The binder covers a mostly helical surface of a fungal HPt domain-containing protein, where nonpolar and aromatic side chains lie among polar and charged ones. It is a 65-residue minibinder with two helices joined by a loop. All structures and binding effects described here are computed predictions, not measurements.

Target sequence: MRRPMFNRNLASAHSKGSAKSAYSTGTDGVQSEDDSAGPLDLGENIDAATFEQILEMDDDEDEREFSKSIVYDFFTQAEGTFQKMDSNLEKRDLEQLSALGHFLKGSSATLGLAKVKDSCEKIQHFGAHKDASGIEDELDDDVCLKNCKTTIEQAKKEFAEVEVALRRFYREEGS

Starting binder sequence: EEEEEEEDEEDDQEEKFAEIFDQLMELLAEIRKGKGPGHKDAIKRFKEEYRDFREEVKKKKKDDE

Predicted starting complex, target first:
């Protein structure tokens, strides 16, 4: 008892309460000074390293046409997928919600959209009668549907931020 | 080949889009393993397949006009 566990657990319990770091990271941004992202500023919603791999597939002569096509086709597909999610929420079709979440999770991950991907993974789990982590069961359909609805609303907000950032990126490249 | 117009369904286009993005994801995962640019042929092949997909989509839109 006073061996390893005791030392660790006490510290952990306290750090939970003093999540000062959670709040006081707060220096709040005094943004310091920053390092603002430099040339590829896509915000926090897009993993720049992943998205840059897609940009590297462009030919310099084509003015980013390949990556732009991929991204804009993704926007069209994602909007359609969200509409299908709304329809299947009304139908209470958890199996279809899970399939739609799985589909959008994959394409979002491909583009480096980590927040959208994580939200879609949660939708996939909730539609499969799981909790957000996919580990424990949630067998109450009303709970699963409520969780899907809330998470779909979150995913739409995350997607909208991504869309604004990427449309701005490609508009500036066209200039 | 008397019936060229199959039932061109939206589901078929969505399946192809999903497969193309799955291929892209696999390609990026291989590049991310740090193998580097030895993937030039795979990238070229993916871009050609994607171009063909987009041409099919454009052709279908014109038929709808």
């Amino acid at each position: 008892m006073r061996r390893p566990m005791f030392n660790r657990n006490l510290a952990s319990a306290h750090s939970k309460g003093s999540a000062k770091s959670a709040y006081s990271t707060g220096t709040d941004g005094v943004q310091s000074e920053d390092d603002s992202a430099g040339p590829l500023d896509l915000g926090e919603n897009i993993d720049a390293a992943t998205f840059e791999q897609i940009l590297e597939m462009d030919d310099d002569e084509d003015e980013r046409e390949f990556s732009k096509s991929i991204v804009y086709d993704f926007f069209t597909q994602a909007e359609g997928t969200f509409q299908k999610m709304d329809s299947n929420l009304e139908k209470r079709d958890l199996e279809q919600l899970s399939a739609l979440g799985h589909f959008l999770k994959g394409s979002s991950a491909t583009l480096g959209l980590a927040k959208v991907k994580d939200s879609c993974e949660k939708i996939q789990h909730f539609g499969a009668h799981k909790d957000a982590s996919g580990i424990e069961d949630e067998l109450d359909d009303d709970v699963c549907l409520k969780n899907c609805k809330t998470t779909i609303e979150q995913a739409k907000k995350e997607f909208a931020e991504v869309e604004v950032a990427l449309r701005r990126f490609y508009r500036e490249e066209g200039s | 080949e008397e019936e060229e117009e199959e039932e061109d369904e939206e589901d078929d286009q969505e399946e192809k889009f999903a497969e193309i993005f799955d291929q892209l994801m696999e390609l990026l995962a291989e590049i991310r393993k740090g193998k580097g640019p030895g993937h030039k042929d795979a990238i070229k092949r993916f871009k050609e397949e994607y171009r063909d997909f987009r041409e099919e989509v454009k052709k279908k839109k014109k038929d709808d006009e």

The first design carries A18E, in the binder's first helix, where the alanine rests against target Phe103. The replacement seems to leave predicted affinity about intact and is not kept. The pose shifts and the glutamate still meets Phe103, suggesting that this site has room for a longer, charged side chain.

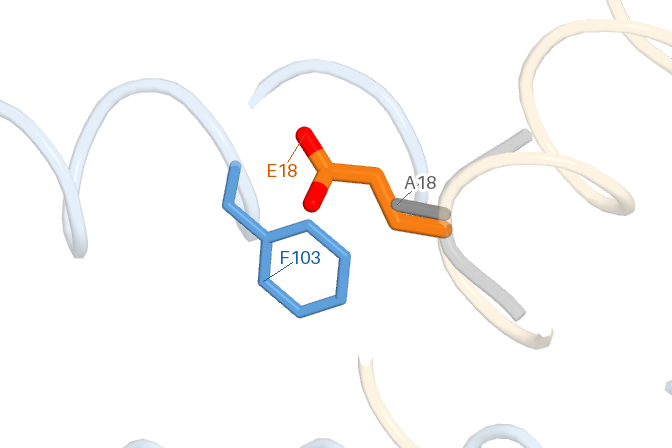
A18E beside target Phe103, with the old side chain in gray, the new one in orange and target residues in blue. The close-ups each come from a single predicted structure, whose polar contacts are dashed; the text follows the consensus of the predictions, so the two can differ.

The binder is next altered by L28R, at a first-helix leucine lying against target Gln53 and Ile54. Its modelled grip stays much as it was, and the leucine remains. In a shifted pose, the arginine keeps these neighbors, reaches target Thr50, and hydrogen-bonds to Gln53 and the backbone of Ala109 and Thr110. Binder Arg32 loses its own bond to Gln53, which may offset the gains.

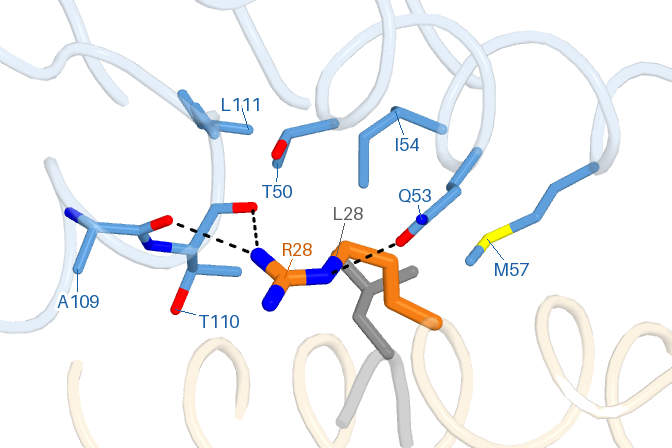
L28R with target Thr50, Gln53, Ile54, Ala109 and Thr110.

Y50M replaces a second-helix tyrosine that lies against target Phe66, Ser69 and Ile70 and hydrogen-bonds to Asp73 and the nearby backbone. The calculation suggests poorer binding, so the tyrosine stays. No reliable pose emerges, plausibly because methionine offers neither the broad ring nor the hydroxyl.

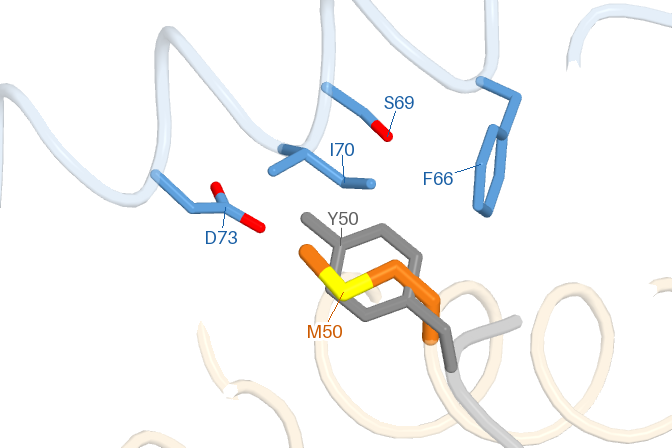
Y50M with target Phe66, Ser69, Ile70 and Asp73.

Binder Leu24, in the first helix, sits among target Met57, Ile70 and Thr110. In the L24W variant, the predicted hold is weaker, and the replacement is dropped. The binder adopts a different pose in which the tryptophan has no consistent target contact; its ring is probably too bulky for the leucine's site.

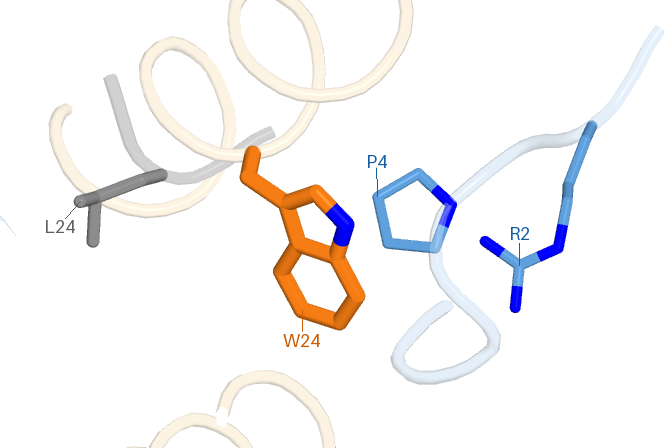
L24W with target Arg2 and Pro4, the old binder laid onto the new pose.

I43V shortens a second-helix side chain that touches target Met57. It seems inconsequential for predicted binding and is not adopted here. Although the pose shifts, valine still reaches Met57, so the extra carbon appears dispensable.

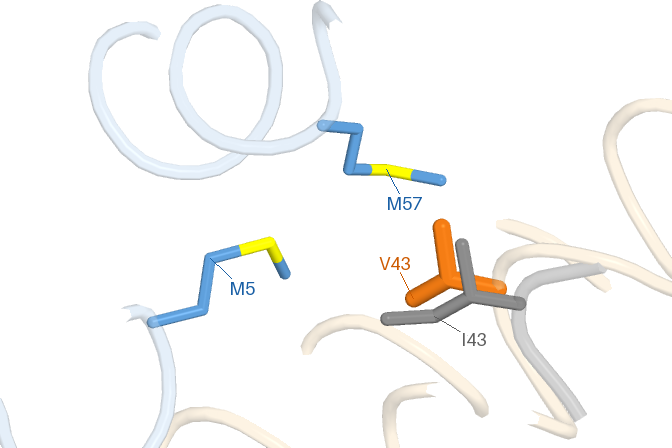
I43V with target Met5 and Met57, the old binder laid onto the new pose.

F21V and R32T come together in the first helix. Binder Phe21 nestles among target Ile70, Phe74, Ser107, Thr110 and Leu111, while Arg32 hydrogen-bonds to target Gln53. The pair seems to diminish predicted affinity and is set aside. The pose shifts, valine retains only Thr110, and threonine just grazes Gln53. A poorly filled nonpolar pocket is a likely cause, though either replacement could contribute.

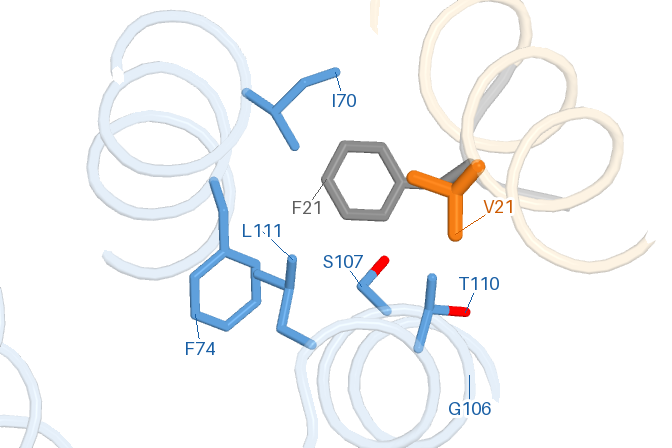
F21V with target Ile70, Phe74, Ser107, Thr110 and Leu111.

The binder is then altered by I31L and R54H. Its Ile31, in the first helix, only brushes target Gln53; its Arg54, in the second, touches target Ser69 and forms a salt bridge with Asp73. The modelled grip tightens, making this the best design so far. The leucine lightly meets target Gln53 and Met57, and the histidine lies against Asp73 and hydrogen-bonds to it. As the pose shifts, binder Glu14, Phe17 and Leu27 gain contacts with target Phe103, Ser107 and Met57, respectively, while binder Tyr50 loses its bond to the Ser69 backbone. Better seating of the first helix may explain the gain, which cannot be assigned to either replacement alone.

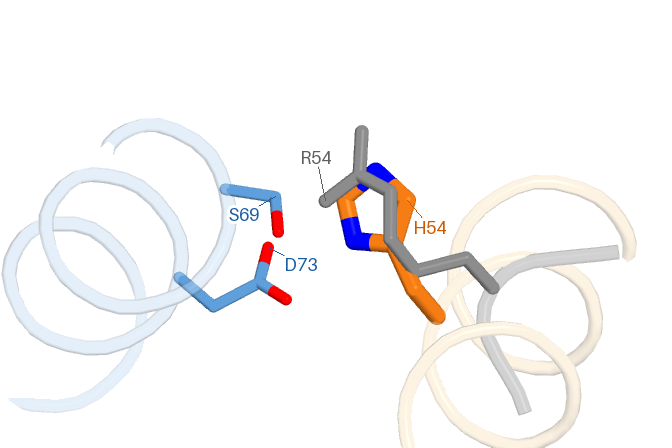
R54H with target Ser69 and Asp73.

K47P and K61F both fall in the second helix. Binder Lys47 touches target Phe66, forms a salt bridge with Asp59 and hydrogen-bonds to the Met57 backbone; Lys61 scarcely reaches target Thr76. The calculation suggests much poorer binding, and neither is kept. No dependable pose is found. Proline removes the charge and tends to disrupt helices, making it the likelier cause, although K61F is not tested separately.

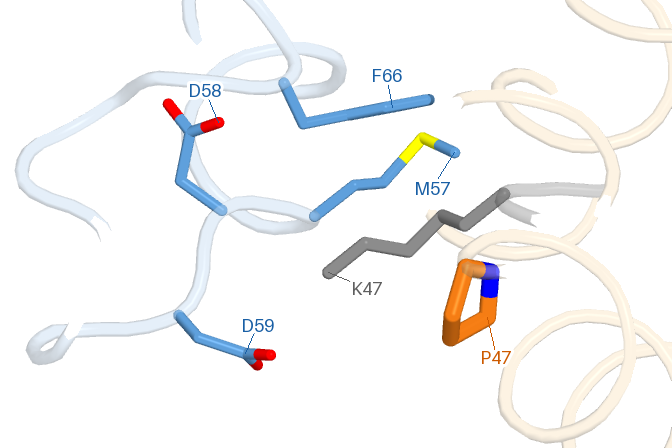
K47P with target Met57, Asp58, Asp59 and Phe66, the variant laid onto the earlier design's pose.

Binder Val57, in the second helix, has no regular contact with the target. In the V57L variant, the predicted hold is stronger, and the replacement is carried forward. Leucine reaches target Asp73, and binder Glu10 gains contact with target Lys84. The added reach, and leucine's greater preference for helices, may both help.

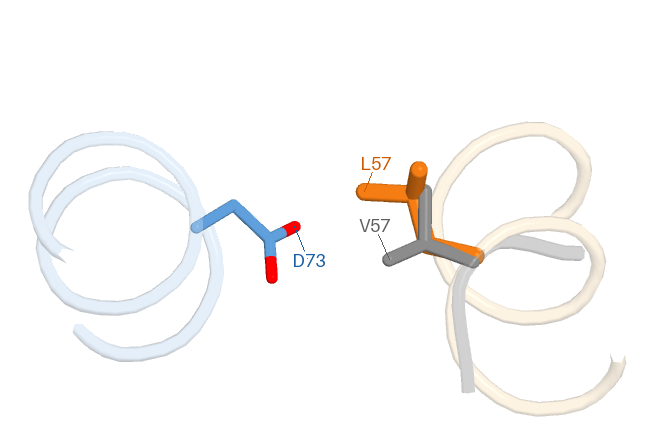
V57L with target Asp73, the old binder laid onto the new pose.

The next design combines D22E, at a first-helix position with no consistent target contact, and F46L, at a second-helix ring resting on target Met57 and Phe66. The combination seems strongly unfavorable to predicted binding and is discarded. Glu22 makes no lasting contact either, and the leucine only skims Met57. The pose shifts, and binder Glu10 no longer rests against target Lys84. Loss of the aromatic ring is the more probable explanation, though it is not isolated.

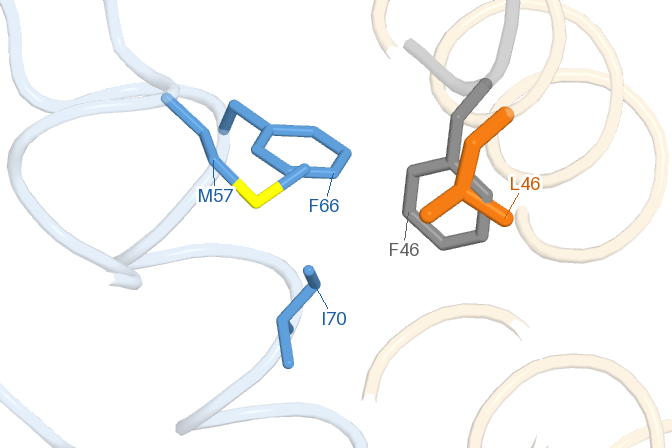
F46L with target Met57, Phe66 and Ile70.

Q13L and E15R alter the first helix, where Gln13 hydrogen-bonds to target Gln77 and Glu15 has no stable target contact. Together they seem to enhance predicted affinity, and both enter the best design so far. Neither new side chain engages the target consistently, and binder Glu10 stops resting against target Lys84, so the contacts do not explain the improvement.

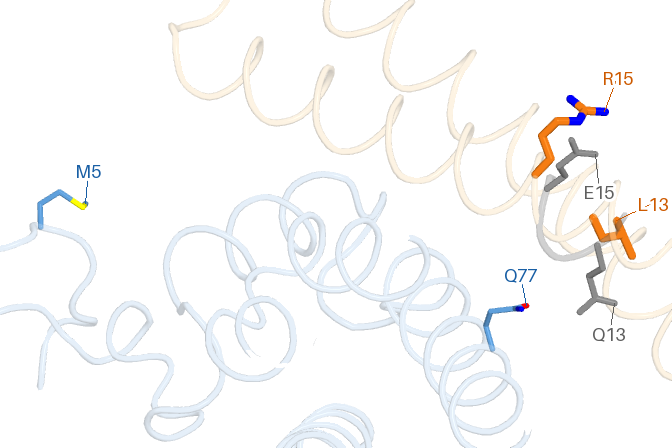
Q13L and E15R with target Met5 and Gln77.

The binder is altered by F17Y, at a first-helix ring touching target Phe74, Gln77, Phe103 and Ser107. Its modelled grip is essentially unchanged, and phenylalanine stays. Tyrosine keeps these contacts except Phe74, which binder Phe21 also loses. The hydroxyl appears tolerated but brings no evident benefit.

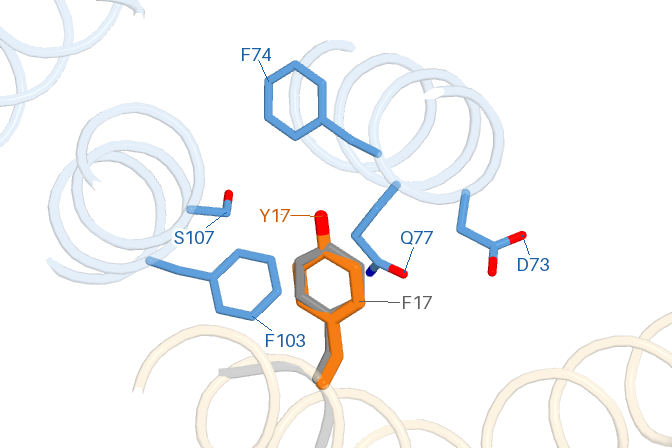
F17Y with target Phe74, Gln77, Phe103 and Ser107.

F21M arrives with G36A and P37K. Binder Phe21 occupies the pocket around target Ile70, Phe74 and Leu111, whereas the loop residues Gly36 and Pro37 make no regular target contact. The calculation suggests poorer binding, and none is retained. Methionine keeps most of the pocket contacts but misses Phe74, and the new loop residues stay clear of the target. Binder Glu14 and Phe17 lose target Phe103, and contacts around target Lys84 rearrange. As with valine, the pocket may want a ring, but the loop replacements could also be responsible.

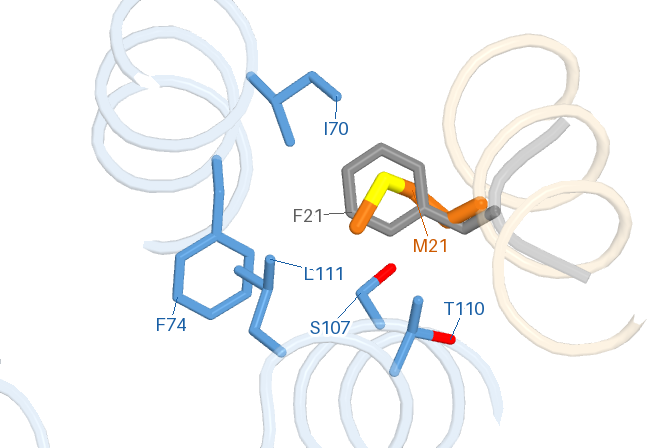
F21M with target Ile70, Phe74, Ser107, Thr110 and Leu111.

L28R is now paired with P37K; binder Leu28 lies against target Gln53 and Ile54, and Pro37 has no lasting target contact. In this variant, the predicted hold is weaker, so both are dropped. The arginine again reaches target Thr50 and bonds to Gln53 and the Thr110 backbone, while the lysine finds no consistent partner. Binder Leu24 gains target Ile54, but binder Phe46 loses target Met57. Since L28R alone is about neutral in the starting binder, the cost may come from losing the loop proline or from the changed background.

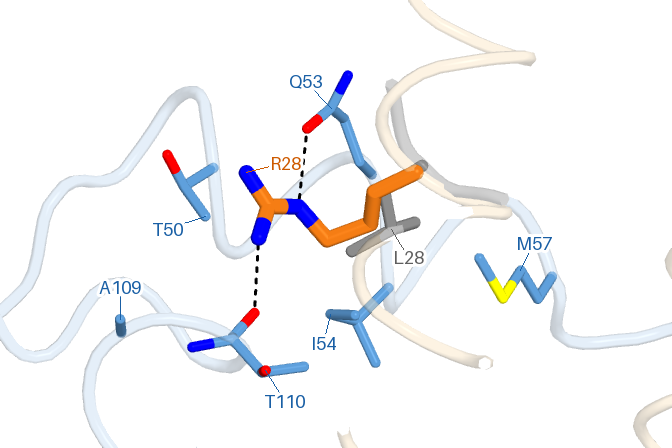
L28R with target Thr50, Gln53, Ile54, Ala109 and Thr110.

I43V, F46Y and K47R lie close together on the second helix. Binder Ile43 touches target Met57, Phe46 touches Met57 and Phe66, and Lys47 engages Asp59, Phe66 and the Met57 backbone. Placed in the best design so far, the set seems favorable to predicted binding, and all three are kept. The contacts persist, and the arginine also lies against Asp59, which its broad charged tip may suit. I43V alone is about neutral in the starting binder, hinting at F46Y or K47R, but their effects are not separated.

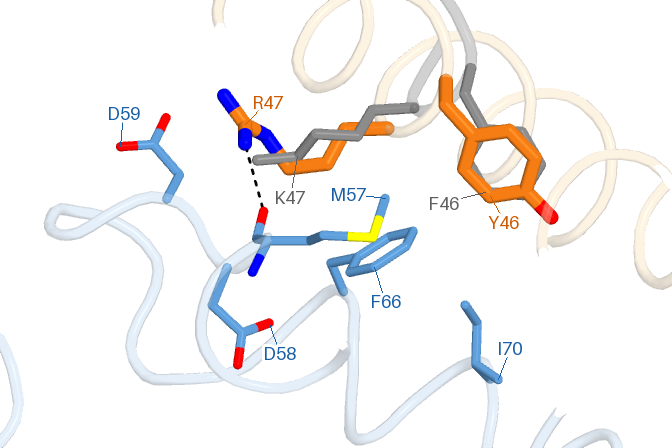
K47R and F46Y with target Met57, Asp58, Asp59, Phe66 and Ile70.

R47M replaces that arginine, with its salt bridge to target Asp59, hydrogen bond to the Met57 backbone and contact with Phe66. It seems to diminish predicted affinity greatly, and arginine stays. No reliable pose remains. Methionine is long and suits helices, so the loss points to a need for the positively charged, hydrogen-bonding tip that lysine and arginine share and proline also lacks.

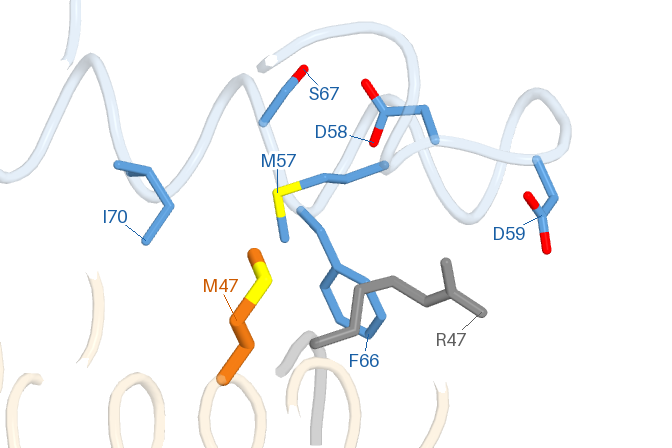
R47M with target Met57, Asp58, Asp59 and Phe66.

The best design overall carries Q13L, E15R, I31L, I43V, F46Y, K47R, R54H and V57L. It is predicted to bind far better than the starting binder, with a confidently modelled interface.

Final binder sequence: EEEEEEEDEEDDLERKFAEIFDQLMELLAELRKGKGPGHKDAVKRYREEYRDFHEELKKKKKDDE

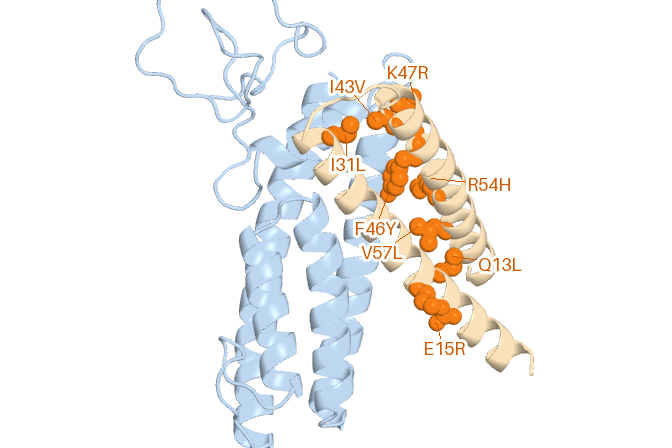
The whole final complex, with the target in pale blue, the binder in pale orange and side chains that differ from the start as orange spheres.

Against this target, the predictions favor a nonpolar core with polar anchors beside it. On the binder's first helix, that means an aromatic ring at 17 against target Phe103, phenylalanine at 21 among Ile70, Phe74 and Leu111, and leucine at 24 against Met57 and Ile70. On the second, they favor an aromatic ring at 46 over target Met57 and Phe66, a positive charge at 47 facing Asp59, and tyrosine at 50, histidine at 54 and leucine at 57 around Asp73. Binder positions 18 and 43 tolerate the replacements tried, while arginine at 28 adds hydrogen bonds without a predicted gain. The predictions disfavor tryptophan at 24, methionine at 50 and, most strongly, an uncharged residue at 47. On less direct evidence from combined replacements, they also disfavor removing the rings at 21 and 46 or the loop proline at 37.